The starting design is a 121-residue nanobody, modelled against a TusA-like sulfurtransferase from Gammaproteobacteria. Both chains are numbered sequentially, without an antibody numbering scheme.

Target: MIETLTCDAELDARGLNCPLPLLKAKMELNRLASGAVLKVIATDAGSQRDFSTFARLSGHTLLHETAESGTYTYWLRKA

Starting nanobody: QVQLVESGGGLVQAGGSLRLSCAASGFTISNAFVAWYRQAPGKEREWVAAISIELDLTRYADSVKGRFTISRDNAKNTVYLQMNSLKPEDTAVYYCNVYLEKNETELVEYWGQGTQVTVSA

Here is the predicted structure of the unmutated complex.
Amino acid sequence: MIETLTCDAELDARGLNCPLPLLKAKMELNRLASGAVLKVIATDAGSQRDFSTFARLSGHTLLHETAESGTYTYWLRKA
Amino acid sequence: QVQLVESGGGLVQAGGSLRLSCAASGFTISNAFVAWYRQAPGKEREWVAAISIELDLTRYADSVKGRFTISRDNAKNTVYLQMNSLKPEDTAVYYCNVYLEKNETELVEYWGQGTQVTVSA
């Protein structure tokens, strides 16, 4: 459903500790053109606040997030 | 040359405090993403805390929340880990871990040599 949002790139950050999911997502977004969507998959529960804060500070848009069975997924649109 | 030097470890009784330092040279610590890890004998290296000055984020492992505080002093190019209410379970070698942006799409990772913290009952 909503979890199947289209994306232009995907980052698998499962098993990574803070700050790596966020930092790798930043690097991947820098590779993308304005308007492109990055899907990020993480297992760090604290990443929910990290990605919310990052989107606010960077100007990227957090389009959607899901949390299921310890897996946290984020869709970020490059500003 | 990039260098990370940890210091401030030692022997302390349970309930005591220590402040660890990670002094950086060869780069500006305020542009870096810094984490503290620890490794007890016979165990895998464990993430403890992280600070990103650029993103104004600090994070802590559940086992240390409320007891440990990560901070920085830009004038000294140093990141600190203030450890209060220490427990025997905190005994480990503590490592400073740094990620630097080599460019907008590439990271470089550095580790310090570690500093021993021993907490006696």

The nanobody covers a mostly helical surface. Its Phe33 in CDR1, Leu55 in CDR2, and Tyr99 and Leu107 in CDR3 meet a nonpolar patch around target Leu22 and Leu23. Framework Trp47 lies against the target loop carrying Cys18, and salt bridges flank the patch. All structures and binding effects here are computed and would have to be confirmed by experiment. Each mutant is compared with its parent, the best design up to that point.

The first mutant has isoleucine in place of Val34, which makes no lasting target contact, and tyrosine in place of Leu55, which touches target Leu22 and Phe54. This variant is predicted to gain affinity and becomes the parent. Ile34 stays out of contact, while Tyr55 also reaches target Thr53 and Leu57, and binder Glu54 loses its salt bridge to target Lys26. Broader coverage by the ring is the likely benefit, though neither replacement is tested alone.

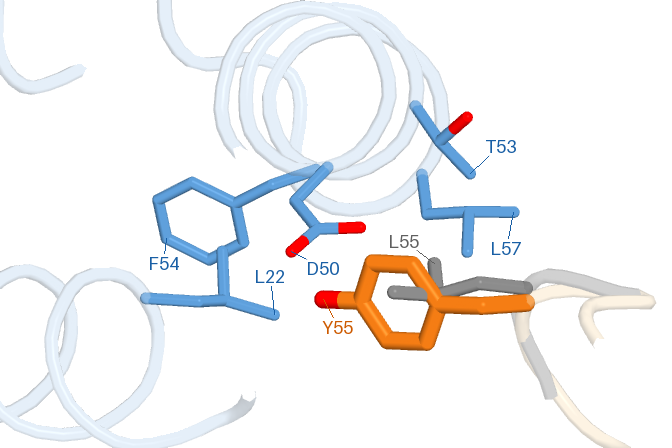
Tyrosine in place of Leu55 near target Leu22, Thr53, Phe54 and Leu57, with the old binder overlaid on the new pose, the old side chain gray, the new orange and target residues blue. Dashes in these pictures mark polar contacts in a single prediction; a bond that most other predictions lack is treated as absent in the text.

Next come glutamine in place of Phe33, now resting on target Cys18, Pro19 and Leu22, and aspartate in place of Thr105, which lies against target Arg31 and forms a backbone hydrogen bond with it. With these, the modelled hold on the target loosens. Gln33 meets target Pro19 and Leu23, Asp105 keeps only the hydrogen bond, and binder Glu104 releases target Asn30. A polar amide probably suits the nonpolar patch poorly, but either replacement could be responsible.

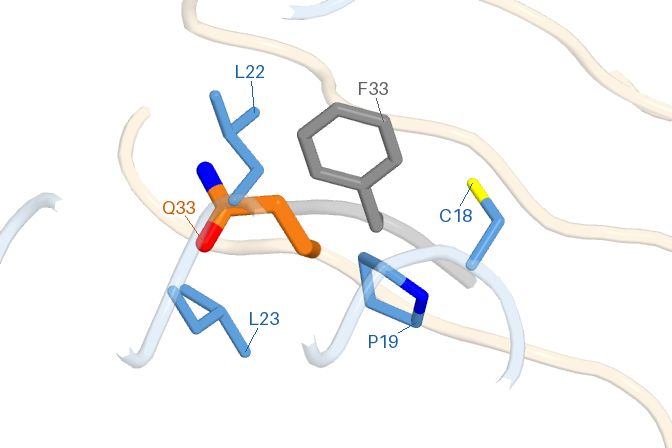
Glutamine in place of Phe33, with target Cys18, Pro19, Leu22 and Leu23.

Another mutant puts leucine in place of Phe33 and phenylalanine in place of Tyr55, both of which touch target Leu22. If these are applied, binding is expected to go down. Leu33 shifts toward target Leu20 and Leu23, and Phe55 leaves Thr53 and Leu57 for Leu23 and Lys26. Binder Arg59 loses its bridge to target Asp44 and nears the like-charged Arg49, so the cost may lie in a wider rearrangement.

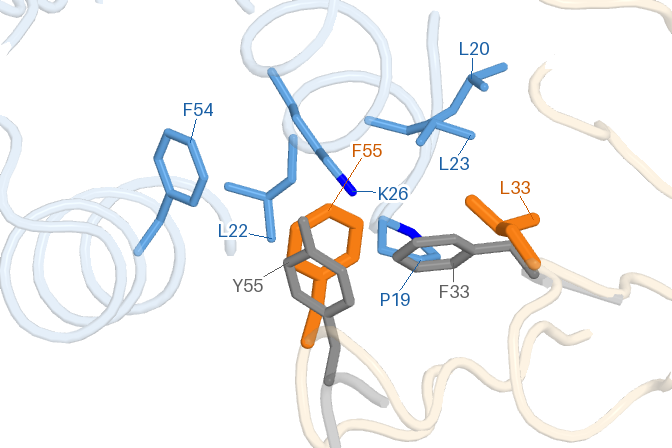
Leucine in place of Phe33 and phenylalanine in place of Tyr55, old binder overlaid, with target Pro19, Leu22, Leu23 and Phe54.

Leucine in place of Glu54 and glycine in place of Asn103 alter residues that only graze target Leu57 and Met27, respectively. This form is predicted to grip the target less tightly. Leu54 still skims the same leucine and Gly103 has no stable contact, differences too small to explain the loss.

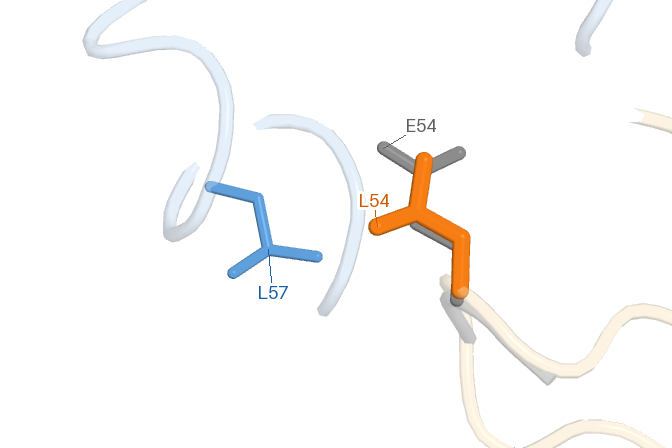
Leucine in place of Glu54, with target Leu57.

Valine in place of Arg59 is paired with lysine in place of Leu107. The arginine bridges to target Asp44 and Asp50, and the leucine rests on Leu23 and Met27. Placed in the parent, the pair shifts computed binding unfavorably. The nanobody adopts a different pose, with Val59 against target Pro19, Leu22 and Leu23 and Lys107 disengaged. Losing charge pairing and nonpolar contact together plausibly unseats it.

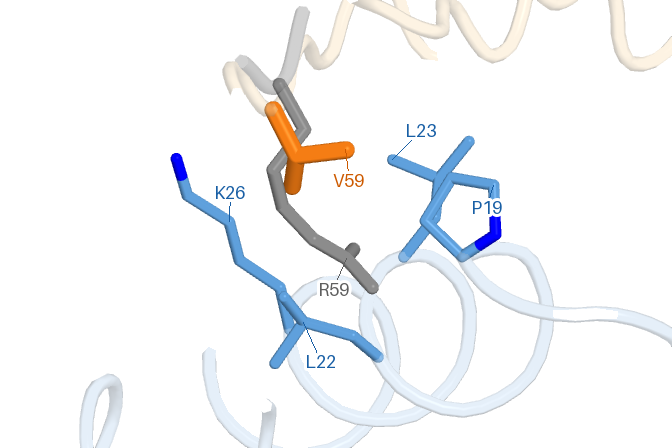
Valine in place of Arg59, old binder overlaid on the new pose, with target Pro19, Leu22, Leu23 and Lys26.

Tryptophan in place of Phe33 changes the ring lying against target Cys18, Pro19 and Leu22. The model estimates that this boosts binding, and the mutant becomes the parent. Trp33 keeps those partners and extends to target Asp50, while binder Leu57 settles against target Arg49 and Asp50. This replacement acts alone, and its larger ring probably fills the space between the target's loop and helices more completely.

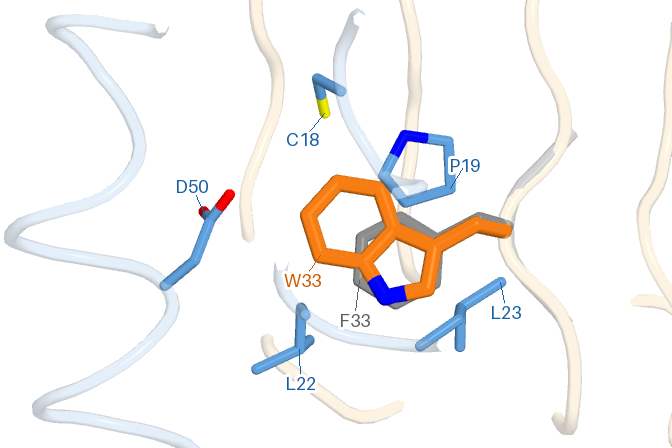
Tryptophan in place of Phe33, with target Cys18, Pro19, Leu22 and Asp50.

Valine in place of Ser52, which has no regular partner, accompanies aspartate in place of Glu104, which touches target Asn30 and shares a backbone hydrogen bond with it. The variant is predicted to lose much affinity. Val52 brushes target Cys18 and Pro19, and Asp104 retains only the hydrogen bond. Trp33 slips off target Cys18 and Asp50, although such shifts may not account for so large a drop.

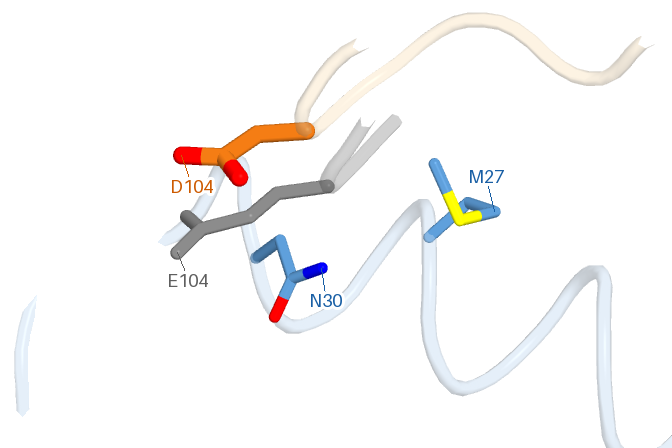
Aspartate in place of Glu104, with target Met27 and Asn30.

Valine in place of Ser52 is also combined with histidine in place of Tyr99, a CDR3 residue lying on target Leu20 and Leu23. With these, the predicted hold is essentially unchanged, and the parent stays. His99 meets both leucines and Val52 skims target Pro19. Trp33 slips much as before, so neither that movement nor the valine alone readily explains the preceding loss.

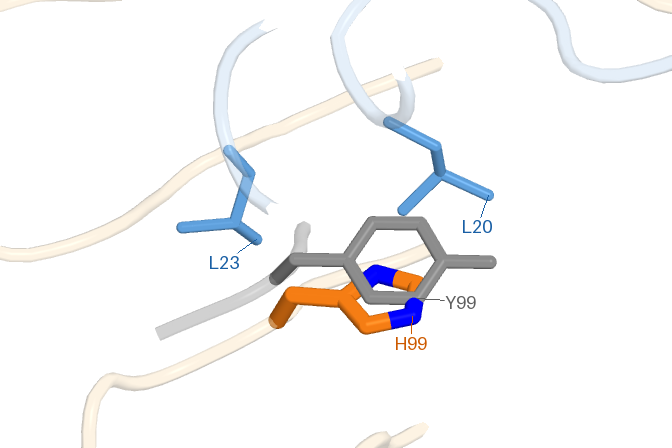
Histidine in place of Tyr99, with target Leu20 and Leu23.

Phenylalanine goes in place of both Tyr55, which spans target Leu22, Thr53, Phe54 and Leu57, and Leu107, which meets Leu23 and Met27. If both are applied, binding is expected to stay about flat, and the parent is kept. Phe55 retains only target Phe54 and Leu57, whereas Phe107 adds Leu20 and Lys24. A gain at one site may offset a loss at the other.

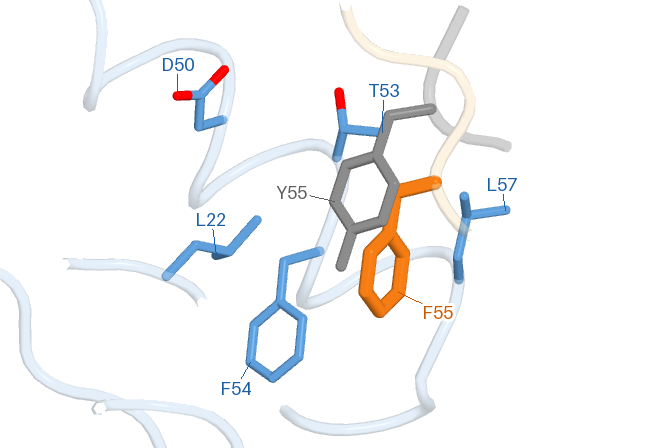
Phenylalanine in place of Tyr55, with target Leu22, Thr53, Phe54 and Leu57.

The same two sites, with the same parental contacts, next receive leucine in place of Tyr55 and isoleucine in place of Leu107. This form grips less tightly in the model. Leu55 touches only target Thr53, and Ile107 only Met27. Both cover less nonpolar surface, a plausible source of the loss.

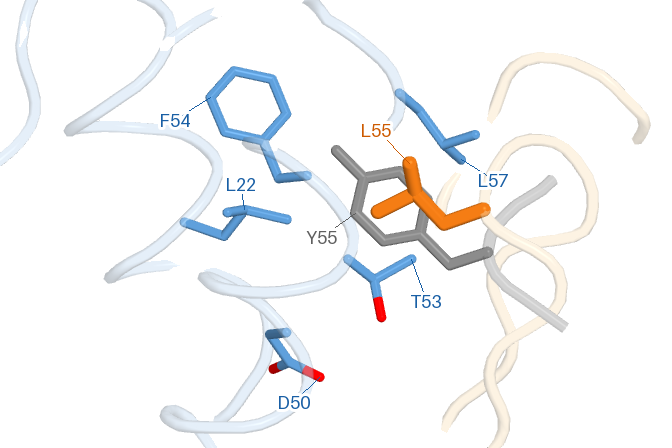
Leucine in place of Tyr55, with target Leu22, Thr53, Phe54 and Leu57.

Histidine in place of Tyr99, beside target Leu20 and Leu23, is then tried alone. Placed in the parent, it leaves predicted binding about where it was and is not carried forward. The smaller ring reaches both leucines, suggesting that the tyrosine hydroxyl is dispensable.

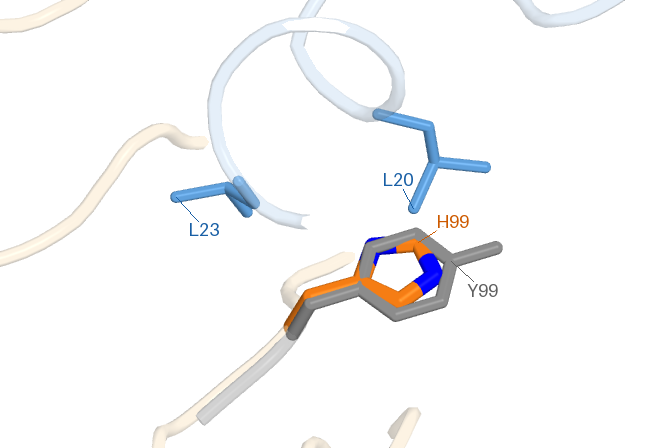
Histidine in place of Tyr99, with target Leu20 and Leu23.

Aspartate in place of Glu104, the partner of target Asn30, is likewise tried alone. The model estimates little change in binding, and the parent stands. Asp104 preserves both the contact and the backbone hydrogen bond, which apparently tolerate a shorter side chain. The earlier drop with Val52 thus seems to belong to the combination.

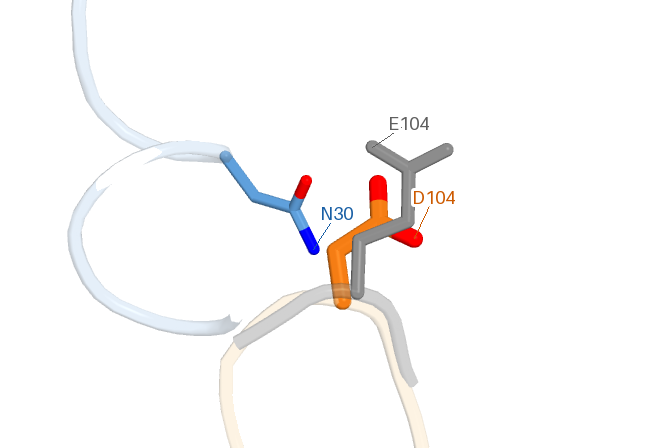
Aspartate in place of Glu104, with target Asn30.

Arginine in place of Trp33, the ring against target Cys18, Pro19, Leu22 and Asp50, comes with leucine in place of Thr105, the neighbor of target Arg31. This variant suffers a large predicted loss of affinity. The model cannot place it reliably, so its contacts are unknown. Burying a charge in a mostly nonpolar site is one possible cause.

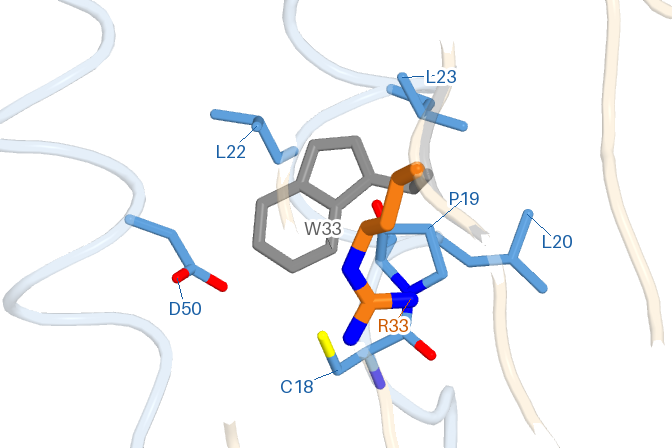
Arginine in place of Trp33, with the mutant laid onto the parent's pose beside target Cys18, Pro19, Leu22 and Asp50.

Leucine in place of Tyr55, whose ring reaches target Leu57, returns with tryptophan in place of Leu107, which lies on target Leu23 and Met27. With these, the computed hold loosens. Trp107 adds target Leu20 and Lys24, but Leu55 falls short of target Leu57 and Trp33 leaves Cys18 and Asp50. Extra bulk in CDR3 seems not to make up for the missing ring in CDR2.

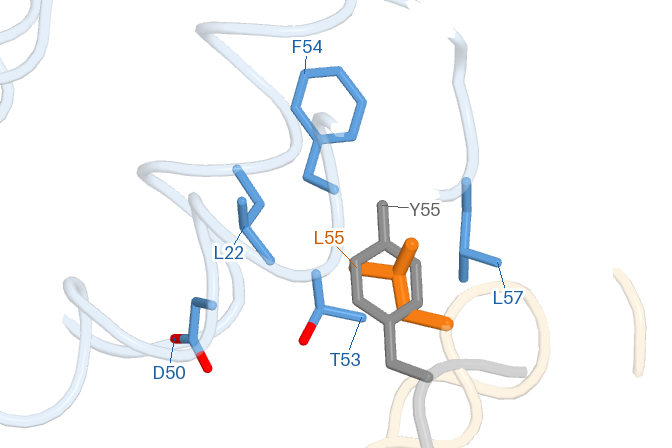
Leucine in place of Tyr55, with target Leu22, Thr53, Phe54 and Leu57.

Aspartate goes in place of Arg59, the partner of target Asp44 and Asp50, and in place of Glu104, beside target Asn30. If both are applied, binding is expected to fall steeply. Asp104 keeps its contacts, but Asp59 brings negative charge close to both target aspartates. Since Asp104 is tolerated alone, the exchange of attraction for repulsion at position 59 is the likely cause.

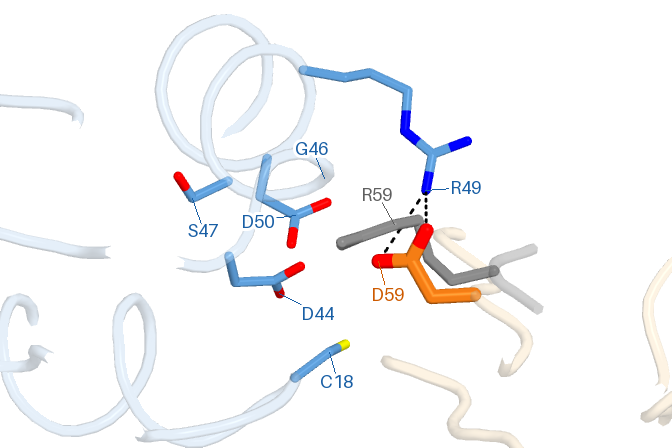
Aspartate in place of Arg59, with target Cys18, Asp44, Arg49 and Asp50.

Serine in place of Ala50 and glutamine in place of Glu54 change CDR2 residues in glancing contact with target Cys18 and Leu57, respectively. This form is predicted to grip far less tightly. The new side chains also touch only lightly, but Trp33 loses target Asp50 and Tyr55 loses Leu22 and Thr53. The effect may be indirect, and these shifts do not clearly explain its size.

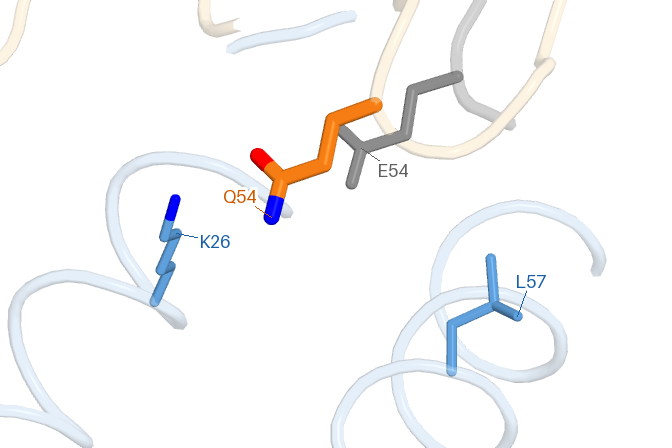
Glutamine in place of Glu54, with target Lys26 and Leu57.

Isoleucine goes in place of Trp33, which spans target Cys18, Pro19, Leu22 and Asp50, and in place of Leu107, on Leu23 and Met27. Placed in the parent, the pair shifts modelled binding sharply for the worse. Ile107 keeps its partners and adds target Lys24, while Ile33 reaches only Pro19 and Leu23. The branched chain probably cannot fill the ring's space, though its share of the loss is not isolated.

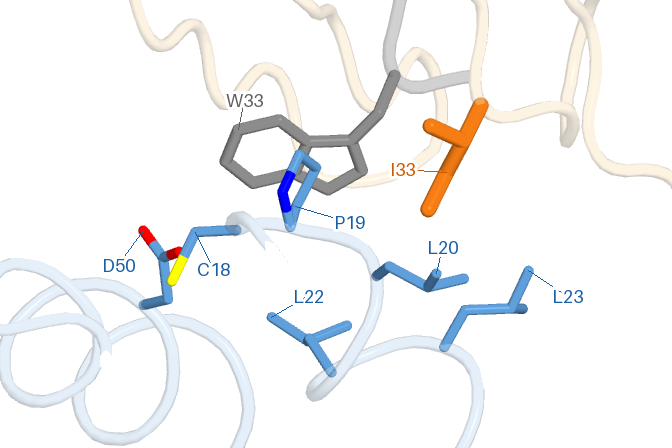
Isoleucine in place of Trp33, with target Cys18, Pro19, Leu22, Leu23 and Asp50.

Isoleucine in place of binder Leu57, which touches target Arg49 and Asp50, is joined by glutamate in place of Val108, which has no sustained contact. The variant is predicted to gain affinity and becomes the parent. Ile57 keeps only Arg49 and Glu108 remains unengaged, but binder Asp56 gains a backbone hydrogen bond with target Arg49. A subtly reseated CDR2 may be the reason, although neither replacement can be credited separately.

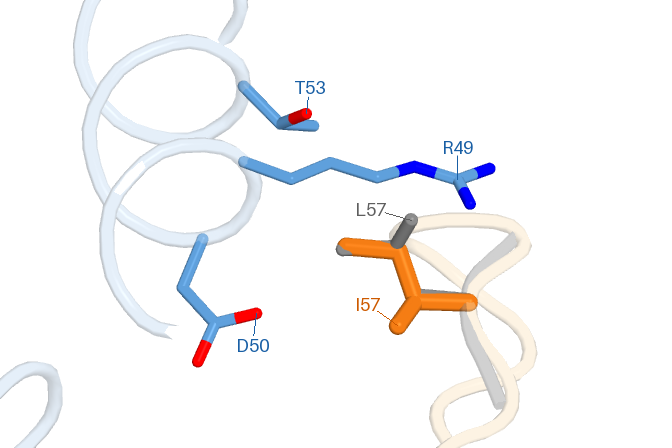
Isoleucine in place of binder Leu57, with target Arg49, Asp50 and Thr53.

This mutant is the best design overall, carrying Trp33, Ile34, Tyr55, Ile57 and Glu108. Its interface is modelled with confidence, and its predicted binding is far better than that of the starting design.

Final nanobody: QVQLVESGGGLVQAGGSLRLSCAASGFTISNAWIAWYRQAPGKEREWVAAISIEYDITRYADSVKGRFTISRDNAKNTVYLQMNSLKPEDTAVYYCNVYLEKNETELEEYWGQGTQVTVSA

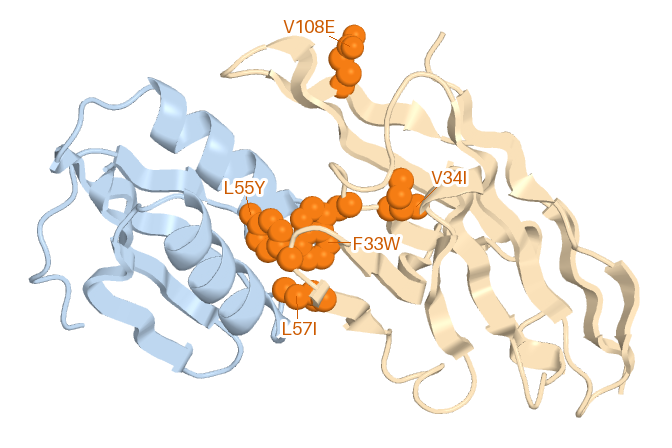
The final complex, with the target pale blue, the binder pale orange and the side chains that differ from the start as orange spheres.

The predictions favor a binder with broad rings over this target's nonpolar surface: tryptophan at position 33 against target Cys18, Pro19 and Leu22, and an aromatic residue, tyrosine in the best design, at 55 against Phe54 and its neighbors. They also favor arginine at 59, facing target Asp44 and Asp50. Around this core, binder Trp47 holds the Cys18 loop, Asp56 and Ile57 meet target Arg49, and Glu101 pairs with target Lys26. Position 99 accepts tyrosine or histidine over target Leu20 and Leu23, and 107 suits leucine, or perhaps phenylalanine, against Leu23 and Met27. Backbone hydrogen bonds link binder positions 104 and 105 to target Asn30 and Arg31, and 104 accepts either acidic residue.

Judging mostly from paired replacements, the predictions disfavor smaller, polar or charged side chains at 33, leucine at 55, and loss or reversal of the charge at 59. Even the lightly engaged binder Ala50 and Glu54 call for caution, since the mutants that alter them are predicted to bind less well.